# Reading a Helical Interface on Hemerythrin, One Mutation at a Time

A single tryptophan gives this site its character: a broad aromatic surface with acidic residues on one side and a greasy patch on the other. It belongs to a hemerythrin from Burkholderiales, a member of a family of iron proteins best known for carrying oxygen. The binder is a 63-residue minibinder whose second helix lies across the site.

Every structure and every outcome below came from a prediction model; none was measured in a laboratory.

Target sequence: MPSPADTAGFVWSDDYALGHGSMDDTHHEFVACVNALLTTPDDDLERALDAFAEHAHHHFGDEDAAMRDTAYGSAGCHIDEHAAVLRSIDEVRAALAEGQPQVVRAFARALAGWFPEHVRVMDQGLARWLVQQQLGAAPVVIRRRLAVAA

Starting binder sequence: MSKEERKKRREELLKFLEELKEELEEAREKGPEAYEKMLSDYRRNKFYVAIYYAKLAEEEERQ

Backbone model:
Amino acid sequence: MPSPADTAGFVWSDDYALGHGSMDDTHHEFVACVNALLTTPDDDLERALDAFAEHAHHHFGDEDAAMRDTAYGSAGCHIDEHAAVLRSIDEVRAALAEGQPQVVRAFARALAGWFPEHVRVMDQGLARWLVQQQLGAAPVVIRRRLAVAA
Amino acid sequence: MSKEERKKRREELLKFLEELKEELEEAREKGPEAYEKMLSDYRRNKFYVAIYYAKLAEEEERQ
């Protein structure tokens, strides 16, 4: 059963992995949410868009906060790209409410094209930066284990 | 809006992106900071154009 997603589908690739457990998990979920925007039938597309929106706000909000809290020097354009996606969600939701599901599909294809480059160009640097910030204070994962195991 | 007006508007959107891509390539010659800023502008505008282009398309009849 071929679908538009099979010909222009968006699935996880090991090429997207940054080696940062928390970011990689979140990026896995991003890919799944975008794929749902490509493959979910029109009748359920509002639900898929709501799930993507919830994910994106949480995902980008956490990254933006981390960049601001650590004074990451390359934050400006990174945060601006996140804001452009979040703003686009509002416009896409309005278009869907007006009976234009093709706008949701176009948005999903744009996300699929944008995400691999965004991760490689911007998130890779952030992941390395956050690890460097945590080396002297022990990673959060290690702290949880030490608190339990000690 | 007429089909001709929608077609013209879609062509203008594609031309806009093509012009931005040319500006991006010119920015390489001005240095990495100029390139980063223009690349970010280009990527953001790709989202905006994708949405507006799709709004101007007729409802898909064969999807």

On the target, the tryptophan is W114. Near it sit the acids E81 and E117, while V85, F107, A110 and L111 form the greasy patch. C77 lies toward one end of the site, and V103, Q102 and Q100 toward the other.

In the starting binder, F47 filled the greasy patch. R43 touched W114 and formed salt bridges with E81 and E117, and R44 lay against D80, E81 and A84. Further along the helix, I51 met S88, V92 and F107, while A54 and K55 reached V103. This starting design was the first reference. Each variant was compared with the current reference and replaced it only if it scored higher.

## S40V

Binder residue S40 sat against the target's C77. This mutation exchanged its small polar side chain for a branched, apolar one. The variant scored below the reference, which was kept. V40 still touched C77 and now also met E81. An apolar side chain beside a charged glutamate is a poor match, which may be part of the reason.

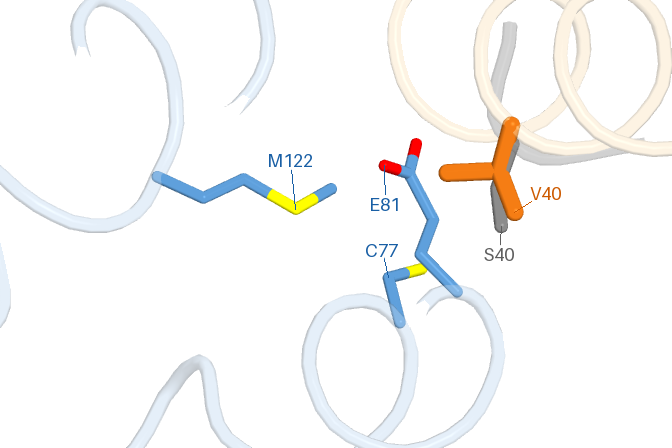
S40V, with the old side chain in gray, the new one in orange, and target residues C77, E81 and M122 in blue. In every panel, a dashed line is a polar contact in that particular model; the text counts only contacts that most of the models share.

## E36N

One helical turn before S40, the binder's E36 only grazed C77. The mutation replaced its charged side chain with a shorter, neutral amide. It was disfavored by the calculation, so the reference did not change. N36 made no lasting contact with the target. So little changed at this position that the contacts do not explain the lower score.

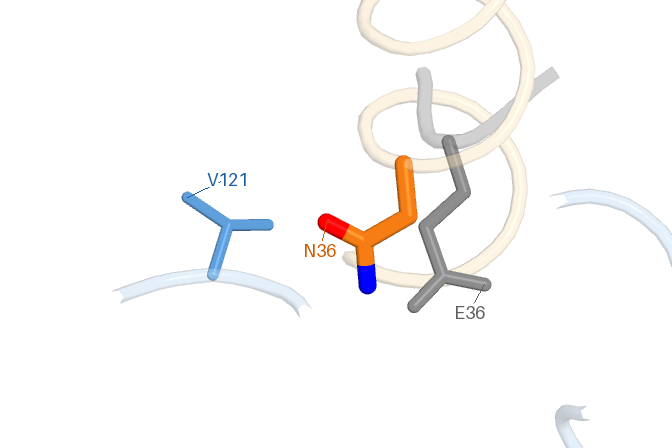
E36N, shown with target residue V121.

## R44L

Binder residue R44 lay against the target's D80, E81 and A84, a mostly acidic corner. The mutation put leucine there. Predicted affinity was lower, and the reference stayed in place. L44 kept its contacts with E81 and A84 but lost D80. Leucine has no positive charge to offer the two acids, which probably counted against it.

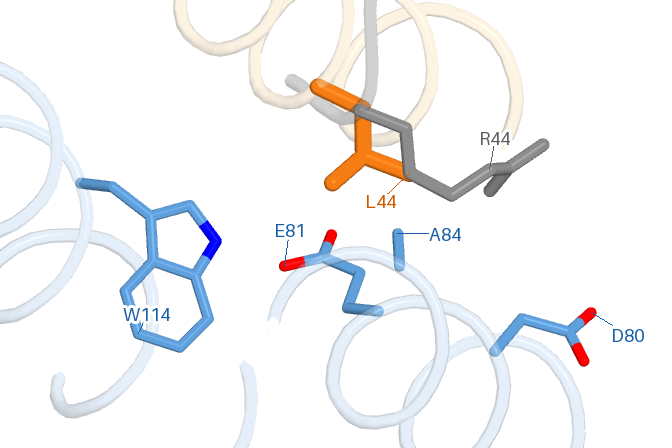
R44L, shown with target residues D80, E81, A84 and W114.

## R43W

R43 touched the target's W114 and E81 and formed salt bridges with E81 and E117. The mutation replaced it with tryptophan, which is large, aromatic and uncharged. The variant scored far below the reference and was not carried forward. The model could not place the new side chain reliably, so no new contacts can be read. Losing the positive charge between two glutamates is a likely cause.

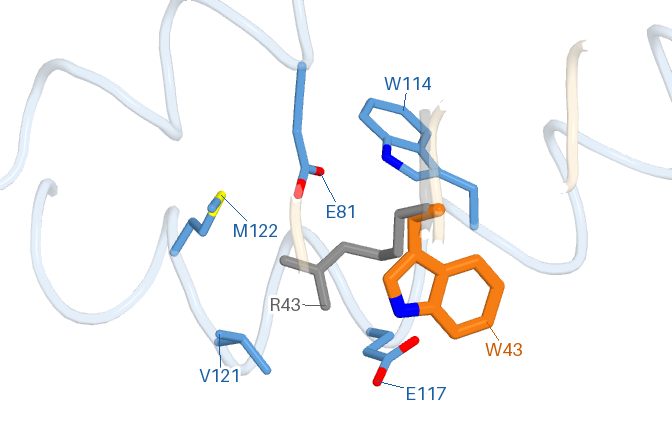
R43W, with the variant laid onto the earlier design's pose, near target residues E81, W114, E117, V121 and M122.

## F47R

F47 was the binder's main greasy anchor, resting on the target's V85, F107, A110, L111 and W114. This mutation put a charged arginine in its place. The calculation disfavored it strongly, and the reference was retained. No dependable binding pose emerged. The likely problem is a charge placed among apolar side chains, where nothing compensates it.

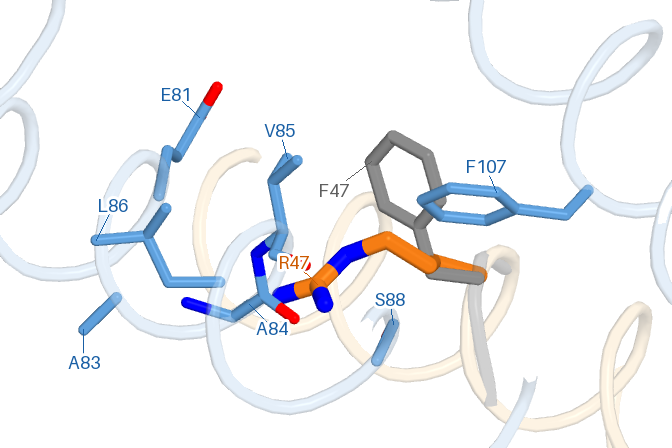
F47R, with the variant laid onto the earlier design's pose, near target residues E81, A83, A84, V85, L86, S88 and F107.

## E60S

E60 lies on the same helix but had no steady contact with the target. The mutation swapped its charged side chain for a small polar one. The score was essentially unchanged, and the reference was kept. S60 made no steady contact either, which fits a position that takes little part in the interface.

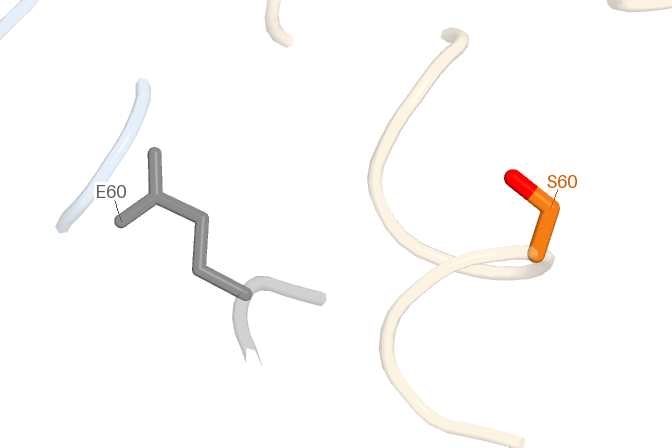
E60S, with the old binder laid onto the new pose and no target residue close enough to be drawn.

## F47V + I51R + A54Q

Three mutations were made together. F47 filled the greasy patch, I51 touched the target's S88, V92 and F107, and A54 met V103 while its backbone hydrogen-bonded to Q102. Predicted affinity was much lower, and the reference stood. The model offered no reliable pose. Placing arginine where isoleucine had met V92 and F107 may have hurt, but the three effects cannot be separated.

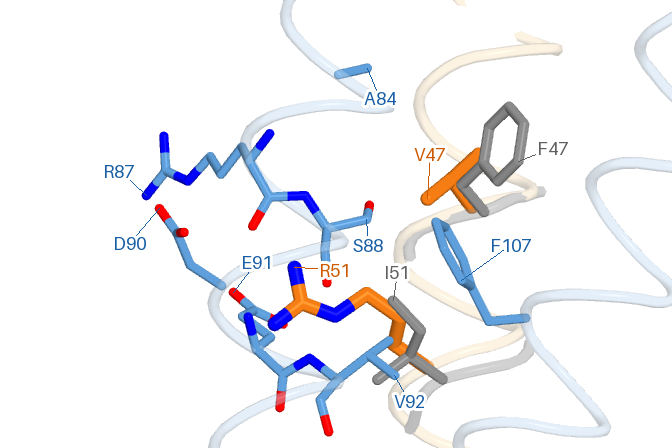
F47V and I51R, with the variant laid onto the earlier design's pose, near target residues A84, R87, S88, D90, E91, V92 and F107.

## R44Y

This mutation returned to R44, the neighbor of the target's D80, E81 and A84, and made it tyrosine. The variant scored far below the reference and was set aside. Its placement was too uncertain to interpret. Like leucine, tyrosine lacks the positive charge that suits this acidic corner. Why it fared so much worse than leucine is not clear from the contacts.

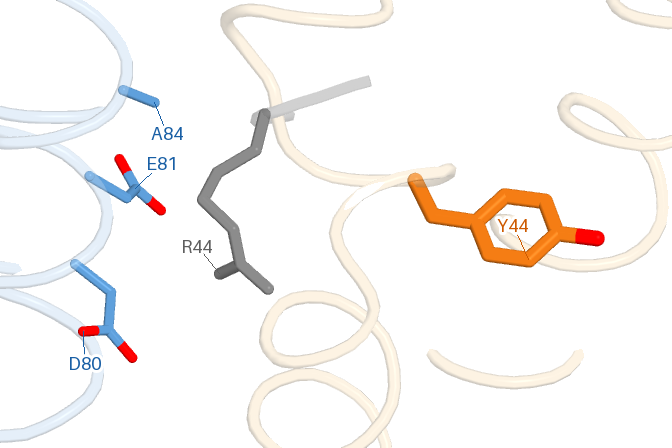
R44Y, with the variant laid onto the earlier design's pose, near target residues D80, E81 and A84.

## R43H

R43, with its salt bridges to the target's E81 and E117 and its contact with W114, was changed to histidine. The variant was favored by the calculation and became the new reference. H43 hydrogen-bonded to both glutamates and rested against W114. Nearby, the binder's L39 gained contact with V121. Histidine is both aromatic and polar, which may suit a tryptophan flanked by acids, although arginine had reached the same residues.

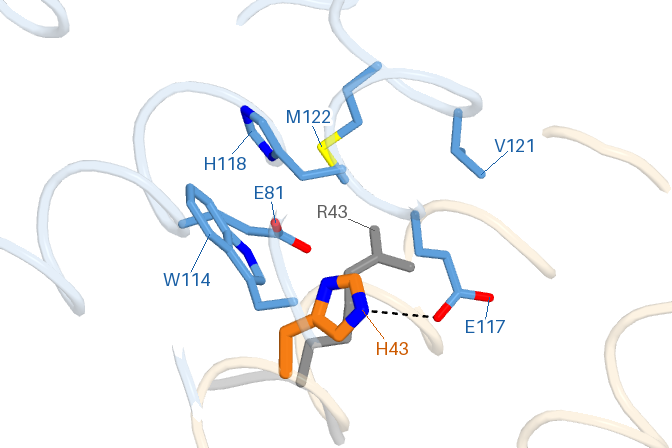
R43H, shown with target residues E81, W114, E117, H118, V121 and M122.

## K37E + A50L + K55Q

In the new reference, K37 touched the target's C77, A50 just brushed A106 and A110, and K55 touched V103 and formed a salt bridge with E91. All three were changed at once. The variant scored far lower, leaving the reference in place. No trustworthy pose was produced. The set removed two positive charges, one of them paired with E91, which may have contributed, but no single mutation can be blamed.

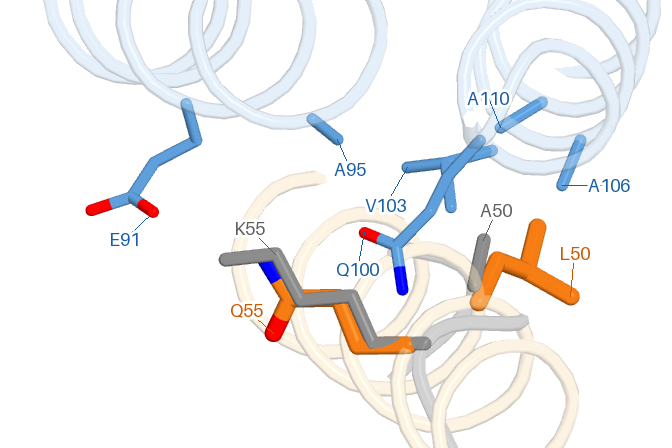
K55Q and A50L, with the variant laid onto the earlier design's pose, near target residues E91, A95, Q100, V103, A106 and A110.

## Y35E + L39M + H43M

Here Y35 hydrogen-bonded to the target's E117, L39 touched E117 and V121, and H43 bridged E81, E117 and W114. The three mutations were made together. Predicted affinity was far lower, and the reference held. The new side chains had no dependable positions. Y35E set one negative charge near another, a plausible source of repulsion, though the other two mutations may matter as much.

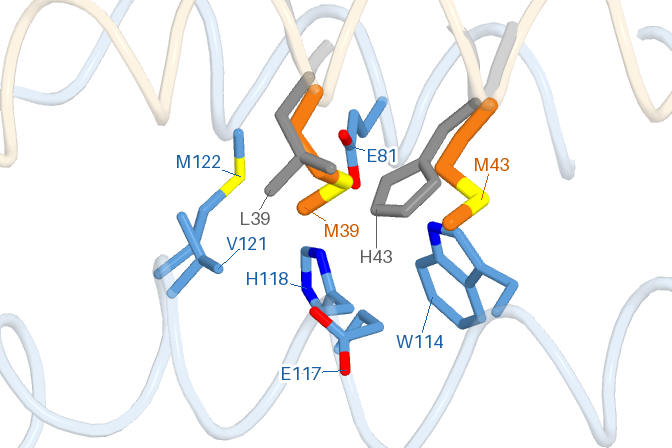
L39M and H43M, shown with target residues E81, W114, E117, H118, V121 and M122.

## A50Y + I51M + E58N

A50 lay close to the target's A106 and A110, I51 touched S88 and V92, and E58 met Q100 and Q102, with its side chain hydrogen-bonded to the backbone of Q102. The combined variant was strongly disfavored, so the reference remained. Its pose could not be trusted. Tyrosine is much bulkier than alanine and may not have fitted at position 50, but this group does not isolate that effect.

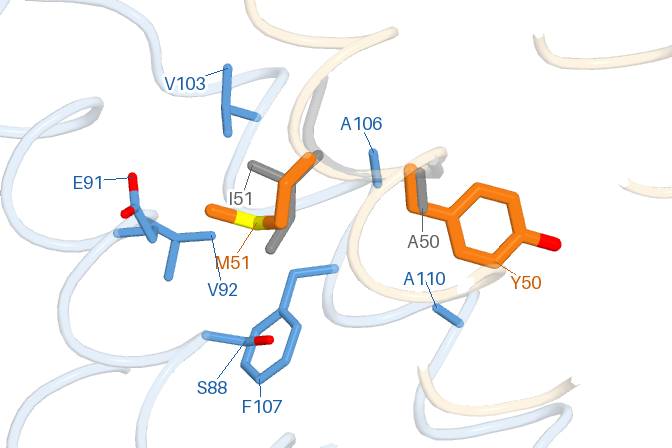
I51M and A50Y, with the variant laid onto the earlier design's pose, near target residues S88, E91, V92, V103, A106, F107 and A110.

## F47S

F47, still resting on the target's V85, F107, A110, L111 and W114, was changed on its own to serine. The variant scored far below the reference and was dropped. The model did not settle on a convincing pose. Serine is small and polar, so it probably could not replace the greasy surface that phenylalanine had supplied.

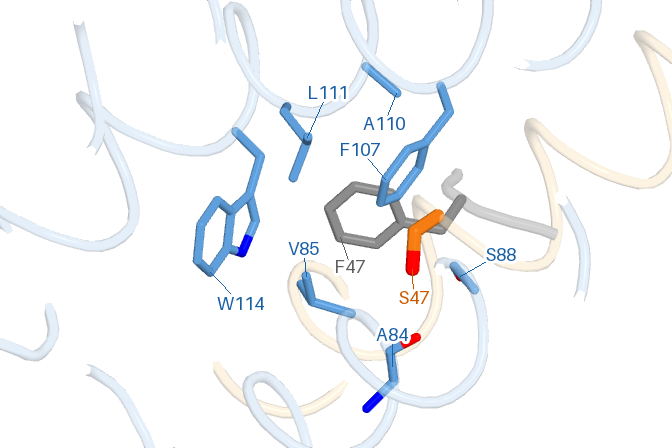
F47S, with the variant laid onto the earlier design's pose, near target residues A84, V85, S88, F107, A110, L111 and W114.

## E36M + S40A + E58V

Near one end of the site, E36 lightly touched the target's S74, C77, V121 and M122, while S40 met C77 and E81 and hydrogen-bonded to the backbone of C77. At the other end, E58 contacted Q100 and Q102. The combined variant scored above the reference and replaced it. M36 now rested firmly on S74, C77 and M122, A40 kept C77, and V58 kept both glutamines. Added apolar surface may have helped, but the group does not show which mutation mattered.

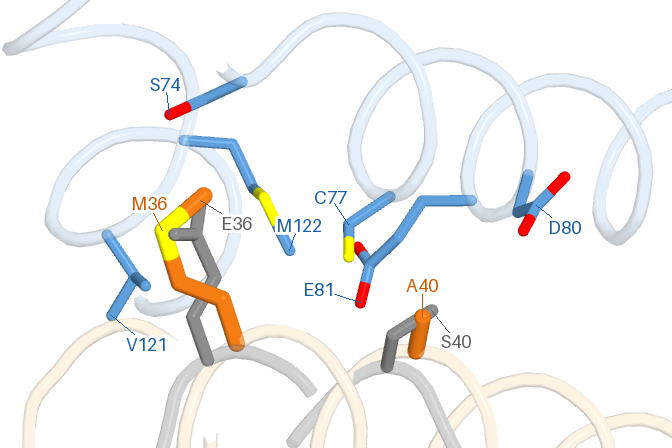
S40A and E36M, shown with target residues S74, C77, D80, E81, V121 and M122.

## F47W + I51V + A54R

F47 occupied the greasy patch, I51 touched the target's S88, E91 and V92, and A54 met V103. All three were replaced together. The calculation disfavored the variant by a wide margin, and the reference was unchanged. It yielded no reliable pose. Arginine is large and charged where alanine had met a valine, which may have been costly, but the wider tryptophan could also be responsible.

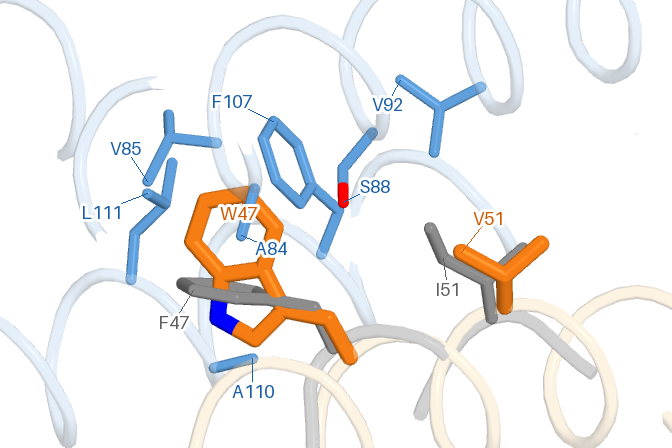
F47W and I51V, with the variant laid onto the earlier design's pose, near target residues A84, V85, S88, V92, F107, A110 and L111.

## V58E

V58 touched the target's Q100 and Q102. This mutation restored the original glutamate at that position alone. Predicted affinity was lower, and the reference kept its valine. E58 met the same two glutamines and regained the hydrogen bond to the backbone of Q102. That bond may not have repaid the cost of drawing a charged group away from water. The test also indicates that valine itself helped in this version of the binder.

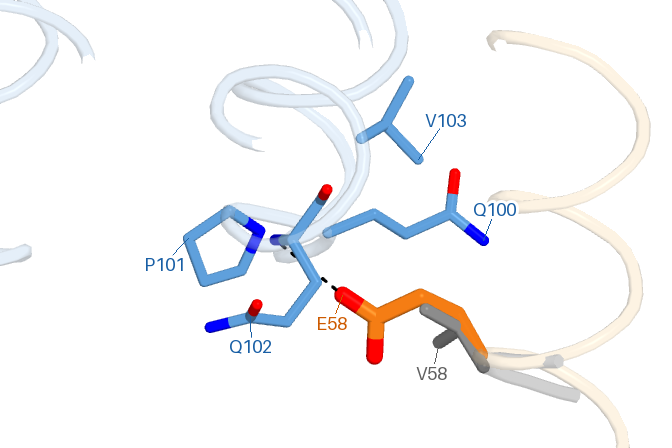
V58E, shown with target residues Q100, P101, Q102 and V103.

## A40N + H43W + A54I

A40 touched the target's C77, H43 met E81, W114 and E117 and hydrogen-bonded to E81, and A54 lay on V103. The three were mutated together. The variant scored far below the reference, which stayed as it was. No confident placement resulted. Tryptophan at 43 cannot carry the positive charge that arginine or histidine can, a possible reason that also fits the earlier R43W result.

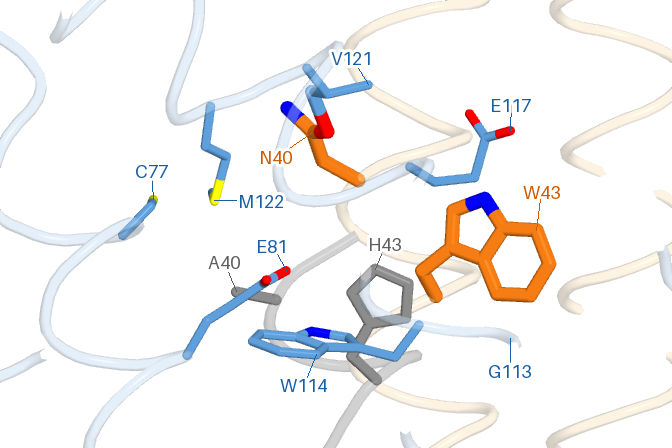
H43W and A40N, shown with target residues C77, E81, G113, W114, E117, V121 and M122.

## K46F

K46, next to the anchor F47, had no steady contact with the target. The mutation replaced its charged side chain with an aromatic, apolar one. The variant scored above the reference and was adopted. F46 rested on the target's A110, and the binder's L39 gained contact with M122. Extra apolar contact beside the greasy patch is the likely benefit.

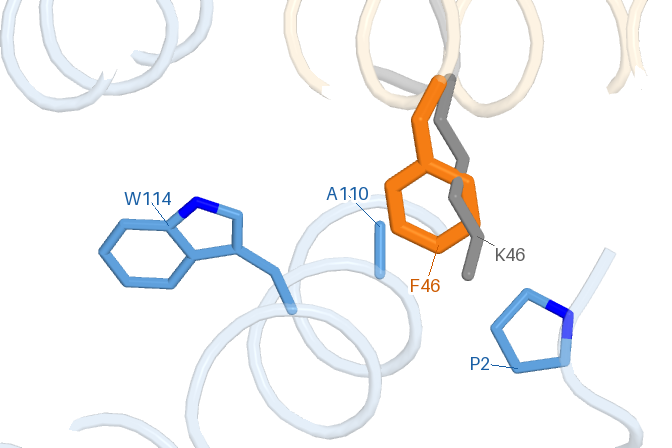
K46F, shown with target residues P2, A110 and W114.

## The best design

The K46F variant was the best of the series, and it scored far above the starting binder. It carries five mutations: E36M, S40A, R43H, K46F and E58V.

Final binder sequence: MSKEERKKRREELLKFLEELKEELEEAREKGPEAYMKMLADYHRNFFYVAIYYAKLAVEEERQ

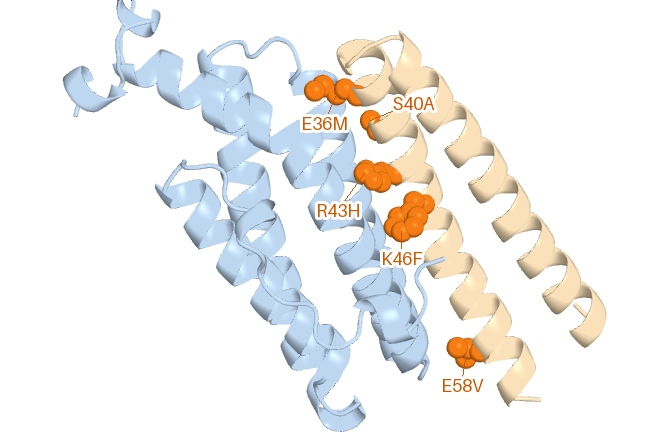
The whole final complex, with the target in pale blue, the binder in pale orange, and the side chains that differ from the start as orange spheres.

## What this target wants from a binder

The predictions favor a helix with a greasy center, and F47 is its anchor. Against V85, F107, A110, L111 and W114, arginine and serine each failed badly on their own. Valine and tryptophan failed only within groups, so their own effects remain open. Phenylalanine at 46 extends this surface onto A110.

Position 43 wants a side chain that can satisfy E81 and E117 while resting on W114. Histidine did this best, arginine was workable, and tryptophan alone was much worse. At position 44, arginine outscored leucine and tyrosine in the starting design, consistent with the acids nearby. It is not among the main contacts of the final model, however, so that lesson is less certain there.

Toward C77, the favored design has methionine at 36 and alanine at 40. They arrived together with E58V, so their separate merits are unknown, though asparagine at 36 and valine at 40 each scored lower alone. Beside Q100 and Q102, valine at 58 beat glutamate in a direct comparison, even though glutamate gained a hydrogen bond.

Y35, K37, A50, I51, A54 and K55 were changed only in groups that scored far lower. Keeping them is prudent, not proven necessary. Position 60 appears free to vary, at least to serine.

Above all, the predictions advise against putting charge or small polar groups into the greasy center, and against giving up the polar partner that faces E81 and E117.